Target, the tRNA threonylcarbamoyladenosine biosynthesis protein TsaE (possibly one domain of it): MIDPARHVVATSEDMHALGVEFGSRLSAGDVVVLTGPLGAGKTTLTRGIGEGLGVRGPVQSPTFVIARTHPSLVGGPPLVHVDAYRLGDAREFDDLDLDLERSVVVVEWGRAVVATVVAEWIDIEITRPTGGSGSAEPGDVRDEDEVRDEPRVVVVSGGSSVPRG
Starting binder, a 71-residue minibinder: MKIKILGENIQDKPGYEKILDLEGIILFIKKRKNKLIVNAYFFDDEGYLNPIYFKLKSFKDLEIVYKFIKQ

Modelled complex:
Amino acid sequence: MIDPARHVVATSEDMHALGVEFGSRLSAGDVVVLTGPLGAGKTTLTRGIGEGLGVRGPVQSPTFVIARTHPSLVGGPPLVHVDAYRLGDAREFDDLDLDLERSVVVVEWGRAVVATVVAEWIDIEITRPTGGSGSAEPGDVRDEDEVRDEPRVVVVSGGSSVPRG
Amino acid sequence: MKIKILGENIQDKPGYEKILDLEGIILFIKKRKNKLIVNAYFFDDEGYLNPIYFKLKSFKDLEIVYKFIKQ
């Protein structure tokens, strides 16, 4: 179970390690929605989640693959990794015929789609810290090739669709 | 590349339009307007089942599935 929290994540290695911690606490039936701009670390976090769950890798996001199931190496649930940015609508998500009940499902860009499919999910948003000046912040570009990690803020919360009786 | 259309569909699922055997990769295909949603099932060299899900423009692109999985 991942608790609601705010994490400041300094490096890509730290993002991966956070994913490993999350993966060790996730269970079959958990749906995780990842939101953040391109390059925010969604796939890095997902790769960590896969490692924490003990699934067969690699976790990657090739352009023509919209979802992939990674079987468990340790007798746990598989990881289903979905790129909902590439889905046109919720019907295309339904076409995947995923086993949500027996899997841990991570959906990048999936908030709108997931809200049509499940009542509750784990919502993870990755953003840059707001510092009052954009690219001029410390840790901004000076020498990209010599490694500068840009901190990220990772916010874990609960998501729910609009309930009705 | 050898493609077989399965005569009996023991993997038949509601909503799939076609089931193919693409050289040991079983494909469940739904056609939507100008695209295909392709659910590809195969066992890897260590025996794990590896479902992969593709969005393709047409049947001519099925080679992409084979190349991706067999690479």

The binder's strand 5 lies along a target strand, with backbone hydrogen bonds from P51, Y53 and K55 to the target's T69, I66, A67 and F64. Three patches surround this pairing. At one end, the binder's F54, I64 and F68 meet a greasy surface made of the target's P62, F64 and V65. On another side, binder strands 3 and 4 face the acidic target residues E92, D95 and D97, with the target's R91 close by. Finally, the binder's D44 and E46 pair with the target's R56, while Y48 rests on its P71 and L73.

All structures here are modelled, and each effect was worked out by comparing how a structure prediction model scored the interfaces; nothing was measured. In each round, mutations were made to the template, the best design so far.

## Round 1: positions 44 and 54

The mutations were D to I at position 44, on strand 4, and F to S at position 54, on strand 5. Together they were predicted to bind much more weakly, so the template stayed as it was. D44 had formed a salt bridge with the target's R56, and F54 had packed on its F64 and V65. The variant's pose was too uncertain to read new contacts. Isoleucine has no charge to offer R56 and serine is small and polar, so both losses probably hurt.

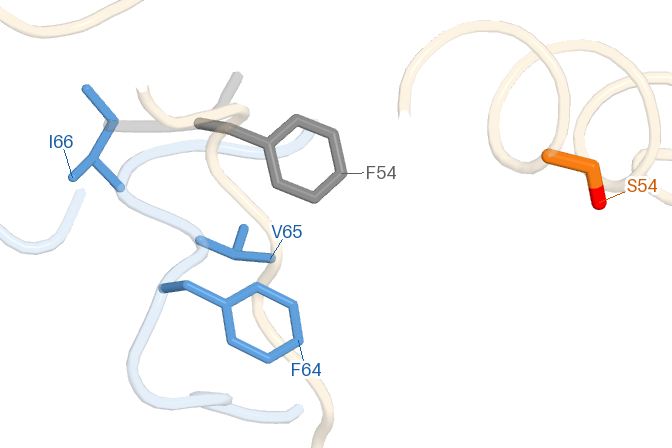
F to S at position 54 (old side chain gray, new one orange), laid onto the earlier pose beside the target's F64, V65 and I66 (blue). These views use one predicted model apiece and draw its polar contacts as dashes; the description keeps to bonds found in a majority of the models.

## Round 2: positions 35 and 48

K to Q at position 35, on strand 4, was paired with Y to K at position 48, on strand 5. The modelled interface deteriorated, and the template was kept. K35 had made a salt bridge with the target's E92, and Y48 had packed on P71 and L73. No trustworthy pose came back for the pair. A likely factor is that glutamine, being neutral, cannot replace the charge pairing with E92.

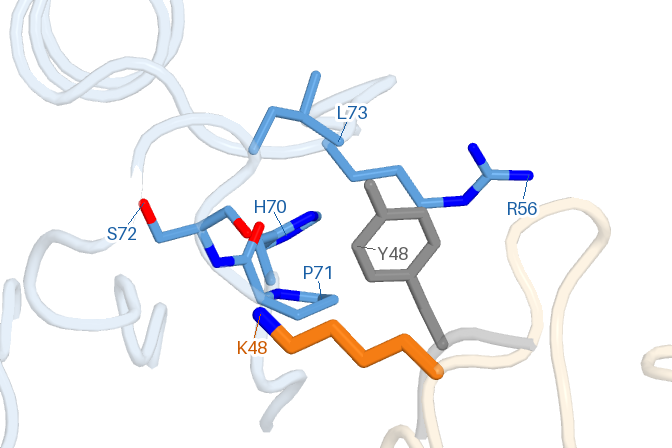
Y to K at position 48, laid onto the earlier pose, with the target's R56, H70, P71, S72 and L73.

## Round 3: positions 48 and 68

Here Y became F at position 48 and F became V at position 68, on helix 1. Predicted affinity was essentially unchanged, and the template was not replaced. F48 still packed on the target's P71 but lost L73. V68 only grazed V65, where F68 had covered P62, F64 and V65. Elsewhere, K30 gained a hydrogen bond to the backbone of D95, and K55 packed on E92. Those gains may have offset the smaller side chain at 68.

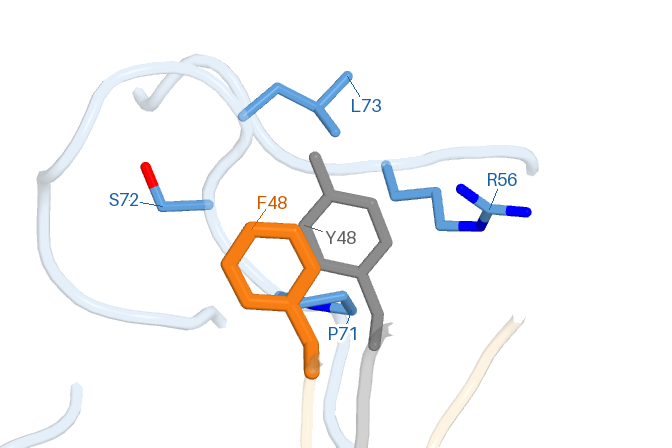
Y to F at position 48, with the target's R56, P71, S72 and L73.

## Round 4: positions 46 and 68

E to Y at position 46, in a loop, came with F to D at position 68. The pair was predicted to bind far more weakly, leaving the template in place. E46 had formed a salt bridge with the target's R56, and F68 had packed on P62, F64 and V65. The variant's own contacts could not be read with confidence. Aspartate puts a negative charge against a greasy patch, which is a plausible part of the damage.

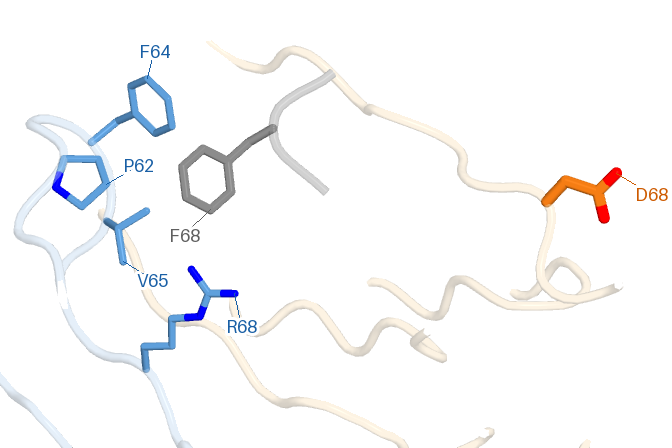
F to D at position 68, laid onto the earlier pose, with the target's P62, F64, V65 and R68.

## Round 5: positions 39 and 68

This round combined N to D at position 39, on strand 4, with F to M at position 68. Predicted affinity was lower, and the template carried on unchanged. The side chain of N39 had hydrogen-bonded to the backbone of the target's D95 and L96. Again, the model gave no dependable pose. Aspartate adds a negative charge close to the acidic D95, so repulsion may have contributed.

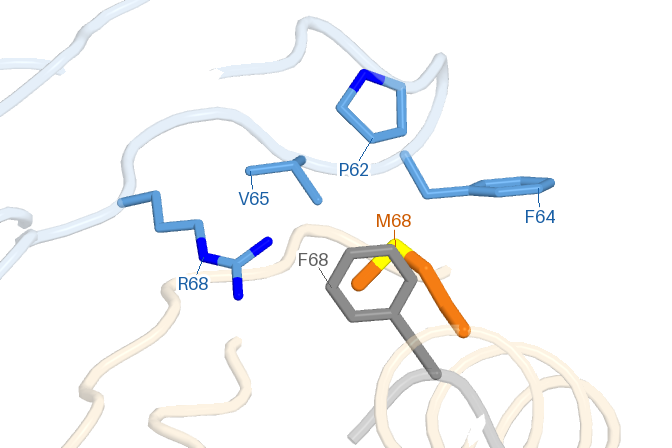
F to M at position 68, with the target's P62, F64, V65 and R68.

## Round 6: positions 35 and 68

K to F at position 35 was joined by F to Y at position 68. The modelled interface improved, and this variant became the new template. F35 gave up the salt bridge with the target's E92 but still packed on it. Y68 kept its packing on P62, F64 and V65 and added a hydrogen bond to R68. K30 gained a salt bridge with D97, while K55 lost its backbone pairing with F64. Y68 may have helped by keeping an aromatic ring on the greasy patch, but the two mutations' shares cannot be separated.

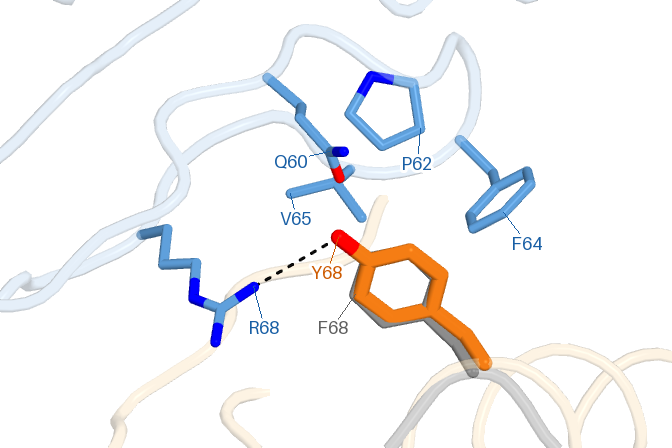
F to Y at position 68, with the target's Q60, P62, F64, V65 and R68.

## Round 7: positions 30 and 51

The mutations were K to I at position 30, on strand 3, and P to A at position 51, on strand 5. They were predicted to bind more tightly, and both were carried into the template. I30 still packed on the target's D95 but lost its hydrogen bond there and its salt bridge with D97. A51 kept the backbone pairing and packing with T69 and gained a further backbone hydrogen bond to it. Alanine's backbone is freer to hydrogen-bond than proline's, which may have outweighed the lost charge contacts.

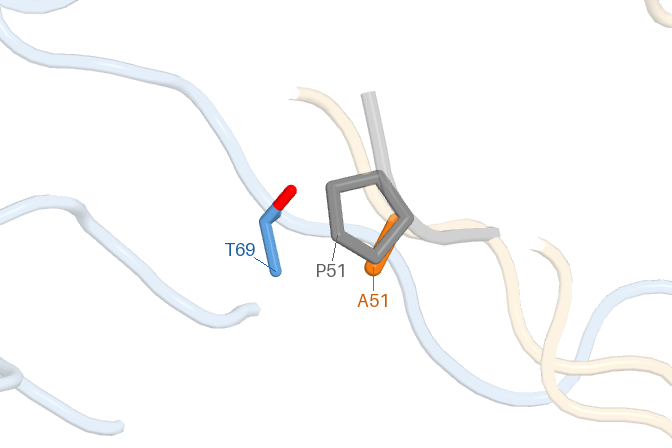
P to A at position 51, with the target's T69.

## Round 8: position 56

A single mutation, L to I at position 56 near the end of strand 5, was tested alone. Predicted affinity was higher, so I56 joined the template. L56 had only skimmed the target's F64, and I56 made no lasting contact with the target at all. The contacts therefore do not explain the gain.

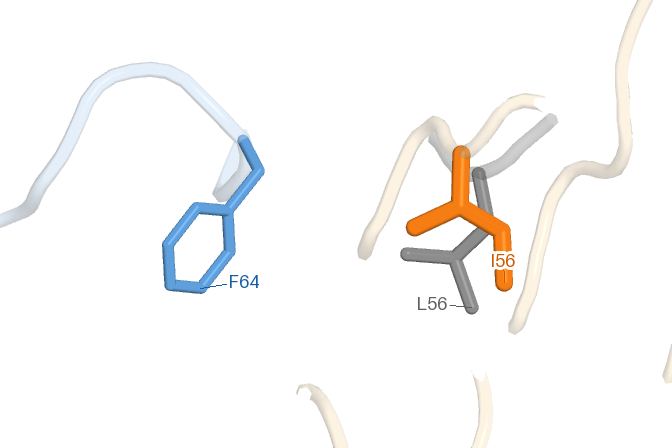
L to I at position 56, with the target's F64.

## Round 9: positions 30 and 54

I to V at position 30 accompanied F to L at position 54. The interface was modelled as weaker, and the template stood. V30 scarcely reached the target's D95, on which I30 had packed. L54 still packed on F64 and V65, but without an aromatic ring. The shorter side chain at 30 is one possible reason for the loss.

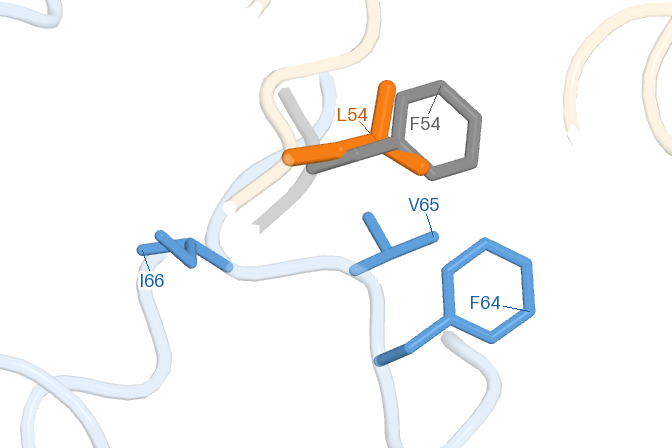
F to L at position 54, with the target's F64, V65 and I66.

## Round 10: positions 30 and 39

I to A at position 30 and N to Y at position 39 were made together. This was predicted to be far weaker, and the template was retained. Neither new side chain held a steady contact with the target: I30's packing on D95 and N39's hydrogen bond to the backbone of D95 both disappeared. New contacts arose elsewhere, including a salt bridge from K13 to D97, but did not compensate. Alanine is probably too small to reach D95.

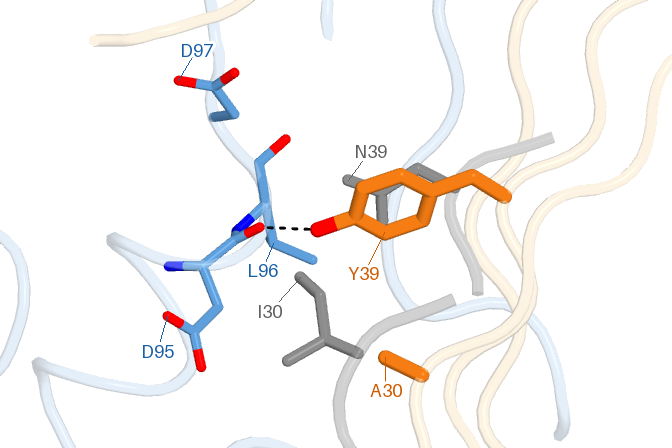
N to Y at position 39 and I to A at position 30, with the target's D95, L96 and D97.

## Round 11: positions 13 and 37

K to M at position 13, in a loop, was combined with I to L at position 37, on strand 4. The modelled interface got worse, so neither mutation was kept. Position 13 had no steady contact with the target before or after. L37 kept I37's packing on D95 and even added E92. The listed contacts leave the loss unexplained.

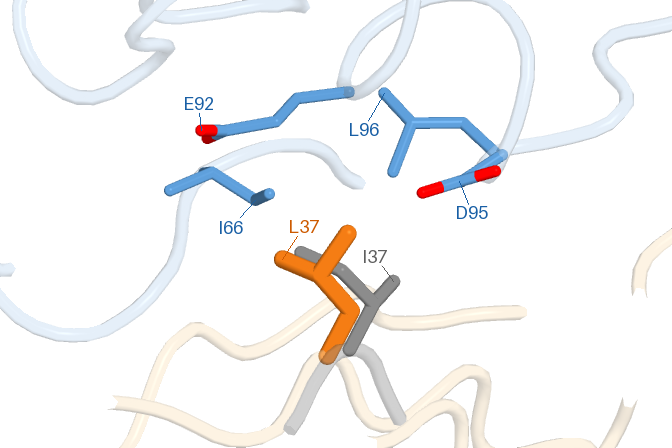
I to L at position 37, with the target's I66, E92, D95 and L96.

## Round 12: position 54

F to M at position 54 was tried on its own. It was predicted to bind more weakly, and F54 stayed in the template. Both side chains packed on the target's F64 and V65, so the contact list looks the same. What methionine lacks is the aromatic ring, and that is the likeliest cause.

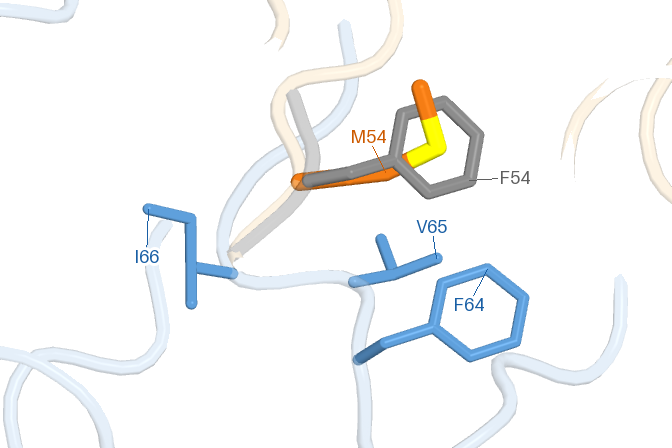
F to M at position 54, with the target's F64, V65 and I66.

## Round 13: positions 17 and 68

E to N at position 17, on strand 2, was made alongside Y to F at position 68. Predicted affinity barely moved, and the template was left alone. Position 17 did not touch the target in either version. F68 packed on the target's P62, F64 and V65 just as Y68 had. The shared aromatic ring probably matters more here than tyrosine's hydroxyl.

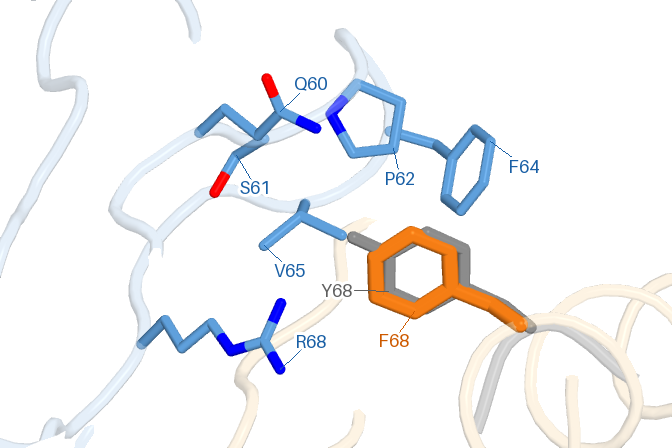
Y to F at position 68, with the target's Q60, S61, P62, F64, V65 and R68.

## Round 14: positions 32 and 53

R became M at position 32, on strand 3, and Y became F at position 53, on strand 5. The pair was predicted to bind far more weakly, and the template held. M32 lost the salt bridge with the target's D95 and touched it only lightly. F53 kept the backbone pairing with I66 and A67 but no longer packed on T69. N39's hydrogen bond to the backbone of D95 also vanished. The missing positive charge opposite D95 may account for part of this.

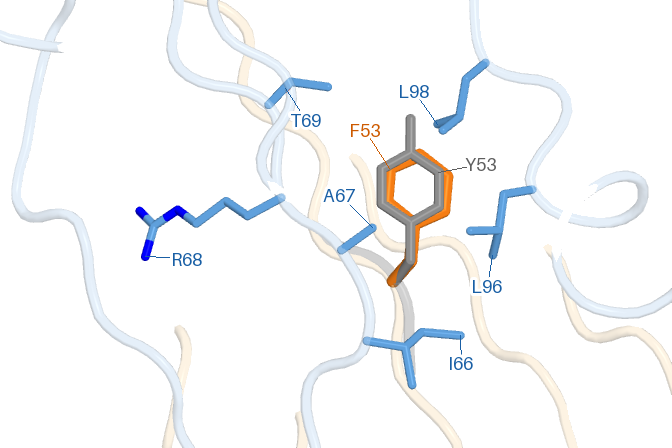
Y to F at position 53, with the target's I66, A67, R68, T69, L96 and L98.

## Round 15: positions 39 and 53

N to A at position 39 was coupled with Y to V at position 53. The modelled interface deteriorated sharply, and the template did not change. A39 lost the hydrogen bond to the backbone of the target's D95. V53 kept the backbone pairing but no longer packed on T69 or L98. The whole pose shifted, and I30 and I37 came away from D95. Valine's smaller size may have left part of the surface uncovered.

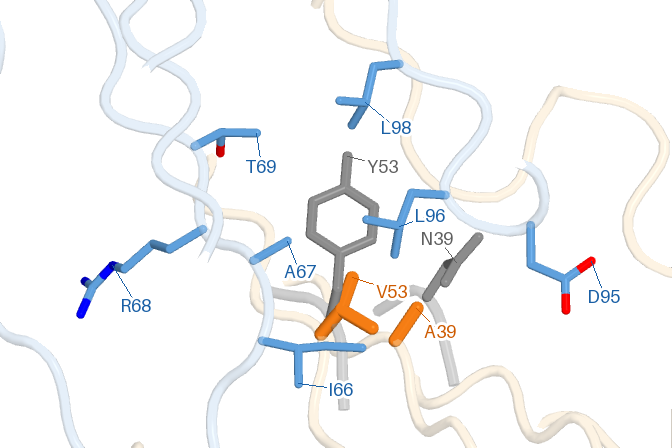
Y to V at position 53 and N to A at position 39, with the target's I66, A67, R68, T69, D95, L96 and L98.

## Round 16: positions 52 and 54

I to M at position 52, on strand 5, was made with F to V at position 54. Weaker binding was predicted, and the template remained. M52 still packed on the target's V65 and R68, and V54 on F64 and V65. Y68, however, lost its contact with V65. Valine is smaller than phenylalanine and not aromatic, which may explain some of the loss.

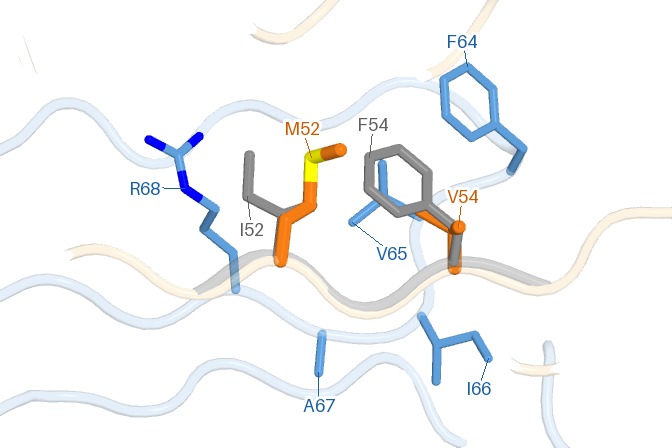
F to V at position 54 and I to M at position 52, with the target's F64, V65, I66, A67 and R68.

## Round 17: positions 30 and 51

The mutations were I to L at position 30 and A to S at position 51. Predicted affinity was far lower, and the template stood unchanged. L30 still packed on the target's D95. S51 kept the backbone pairing with T69 but lost its packing and the additional backbone hydrogen bond. N39 also lost its hydrogen bond to the backbone of D95. Serine's polarity may suit this spot less well than alanine, though the pair does not isolate it.

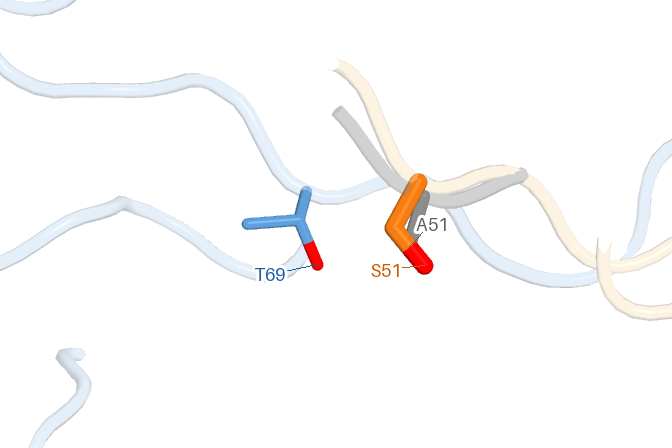
A to S at position 51, with the target's T69.

## The final design

The best design carries I30, F35, A51, I56 and Y68, and its interface is predicted to be far stronger than the starting one.

Final binder: MKIKILGENIQDKPGYEKILDLEGIILFIIKRKNFLIVNAYFFDDEGYLNAIYFKIKSFKDLEIVYKYIKQ

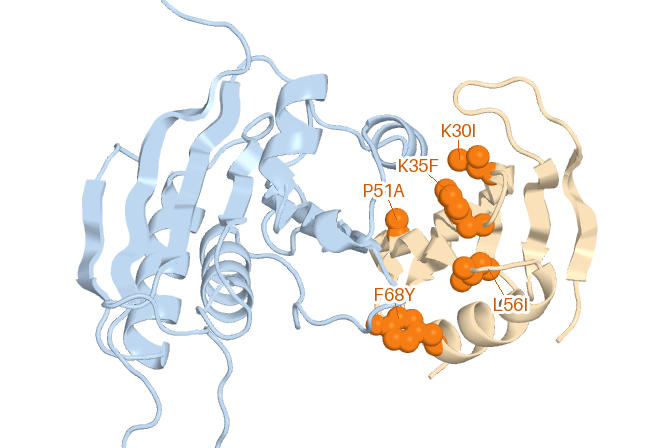
The whole final complex, with the target pale blue, the binder pale orange and the side chains that differ from the start shown as orange spheres.

## What this target wants from a binder

The predictions favor a strand that pairs with the target's F64 to T69 through its backbone, as positions 51, 53 and 55 do. Position 51 seems to want a small alanine; proline and serine each fared worse, though always alongside another mutation. Position 53 favors tyrosine, since phenylalanine and valine both appeared in much weaker pairs.

The greasy patch of P62, F64 and V65 calls for aromatic rings. At position 54, phenylalanine outperformed methionine in a direct test, and serine, leucine and valine all sat in weaker pairs. At position 68, phenylalanine and tyrosine look interchangeable. Valine was tolerated once, but a negative charge is best avoided.

Facing D95, position 30 favors isoleucine: valine, leucine and alanine all came in weaker pairs. Position 39 favors asparagine, whose side chain reaches the backbone of D95; aspartate, tyrosine and alanine all accompanied losses. Arginine at 32 gives D95 a positive partner, and K55 does the same for E92, although K55 was never varied. Position 35 can trade its charge for a phenylalanine.

Toward R56, the predictions favor keeping the acidic D44 and E46. Near P71, an aromatic residue at 48 looks safer than lysine. Isoleucine at 56 helped on its own, for reasons the contacts do not show. Most of the other lessons rest on paired mutations, so testing them singly would be the most useful next step.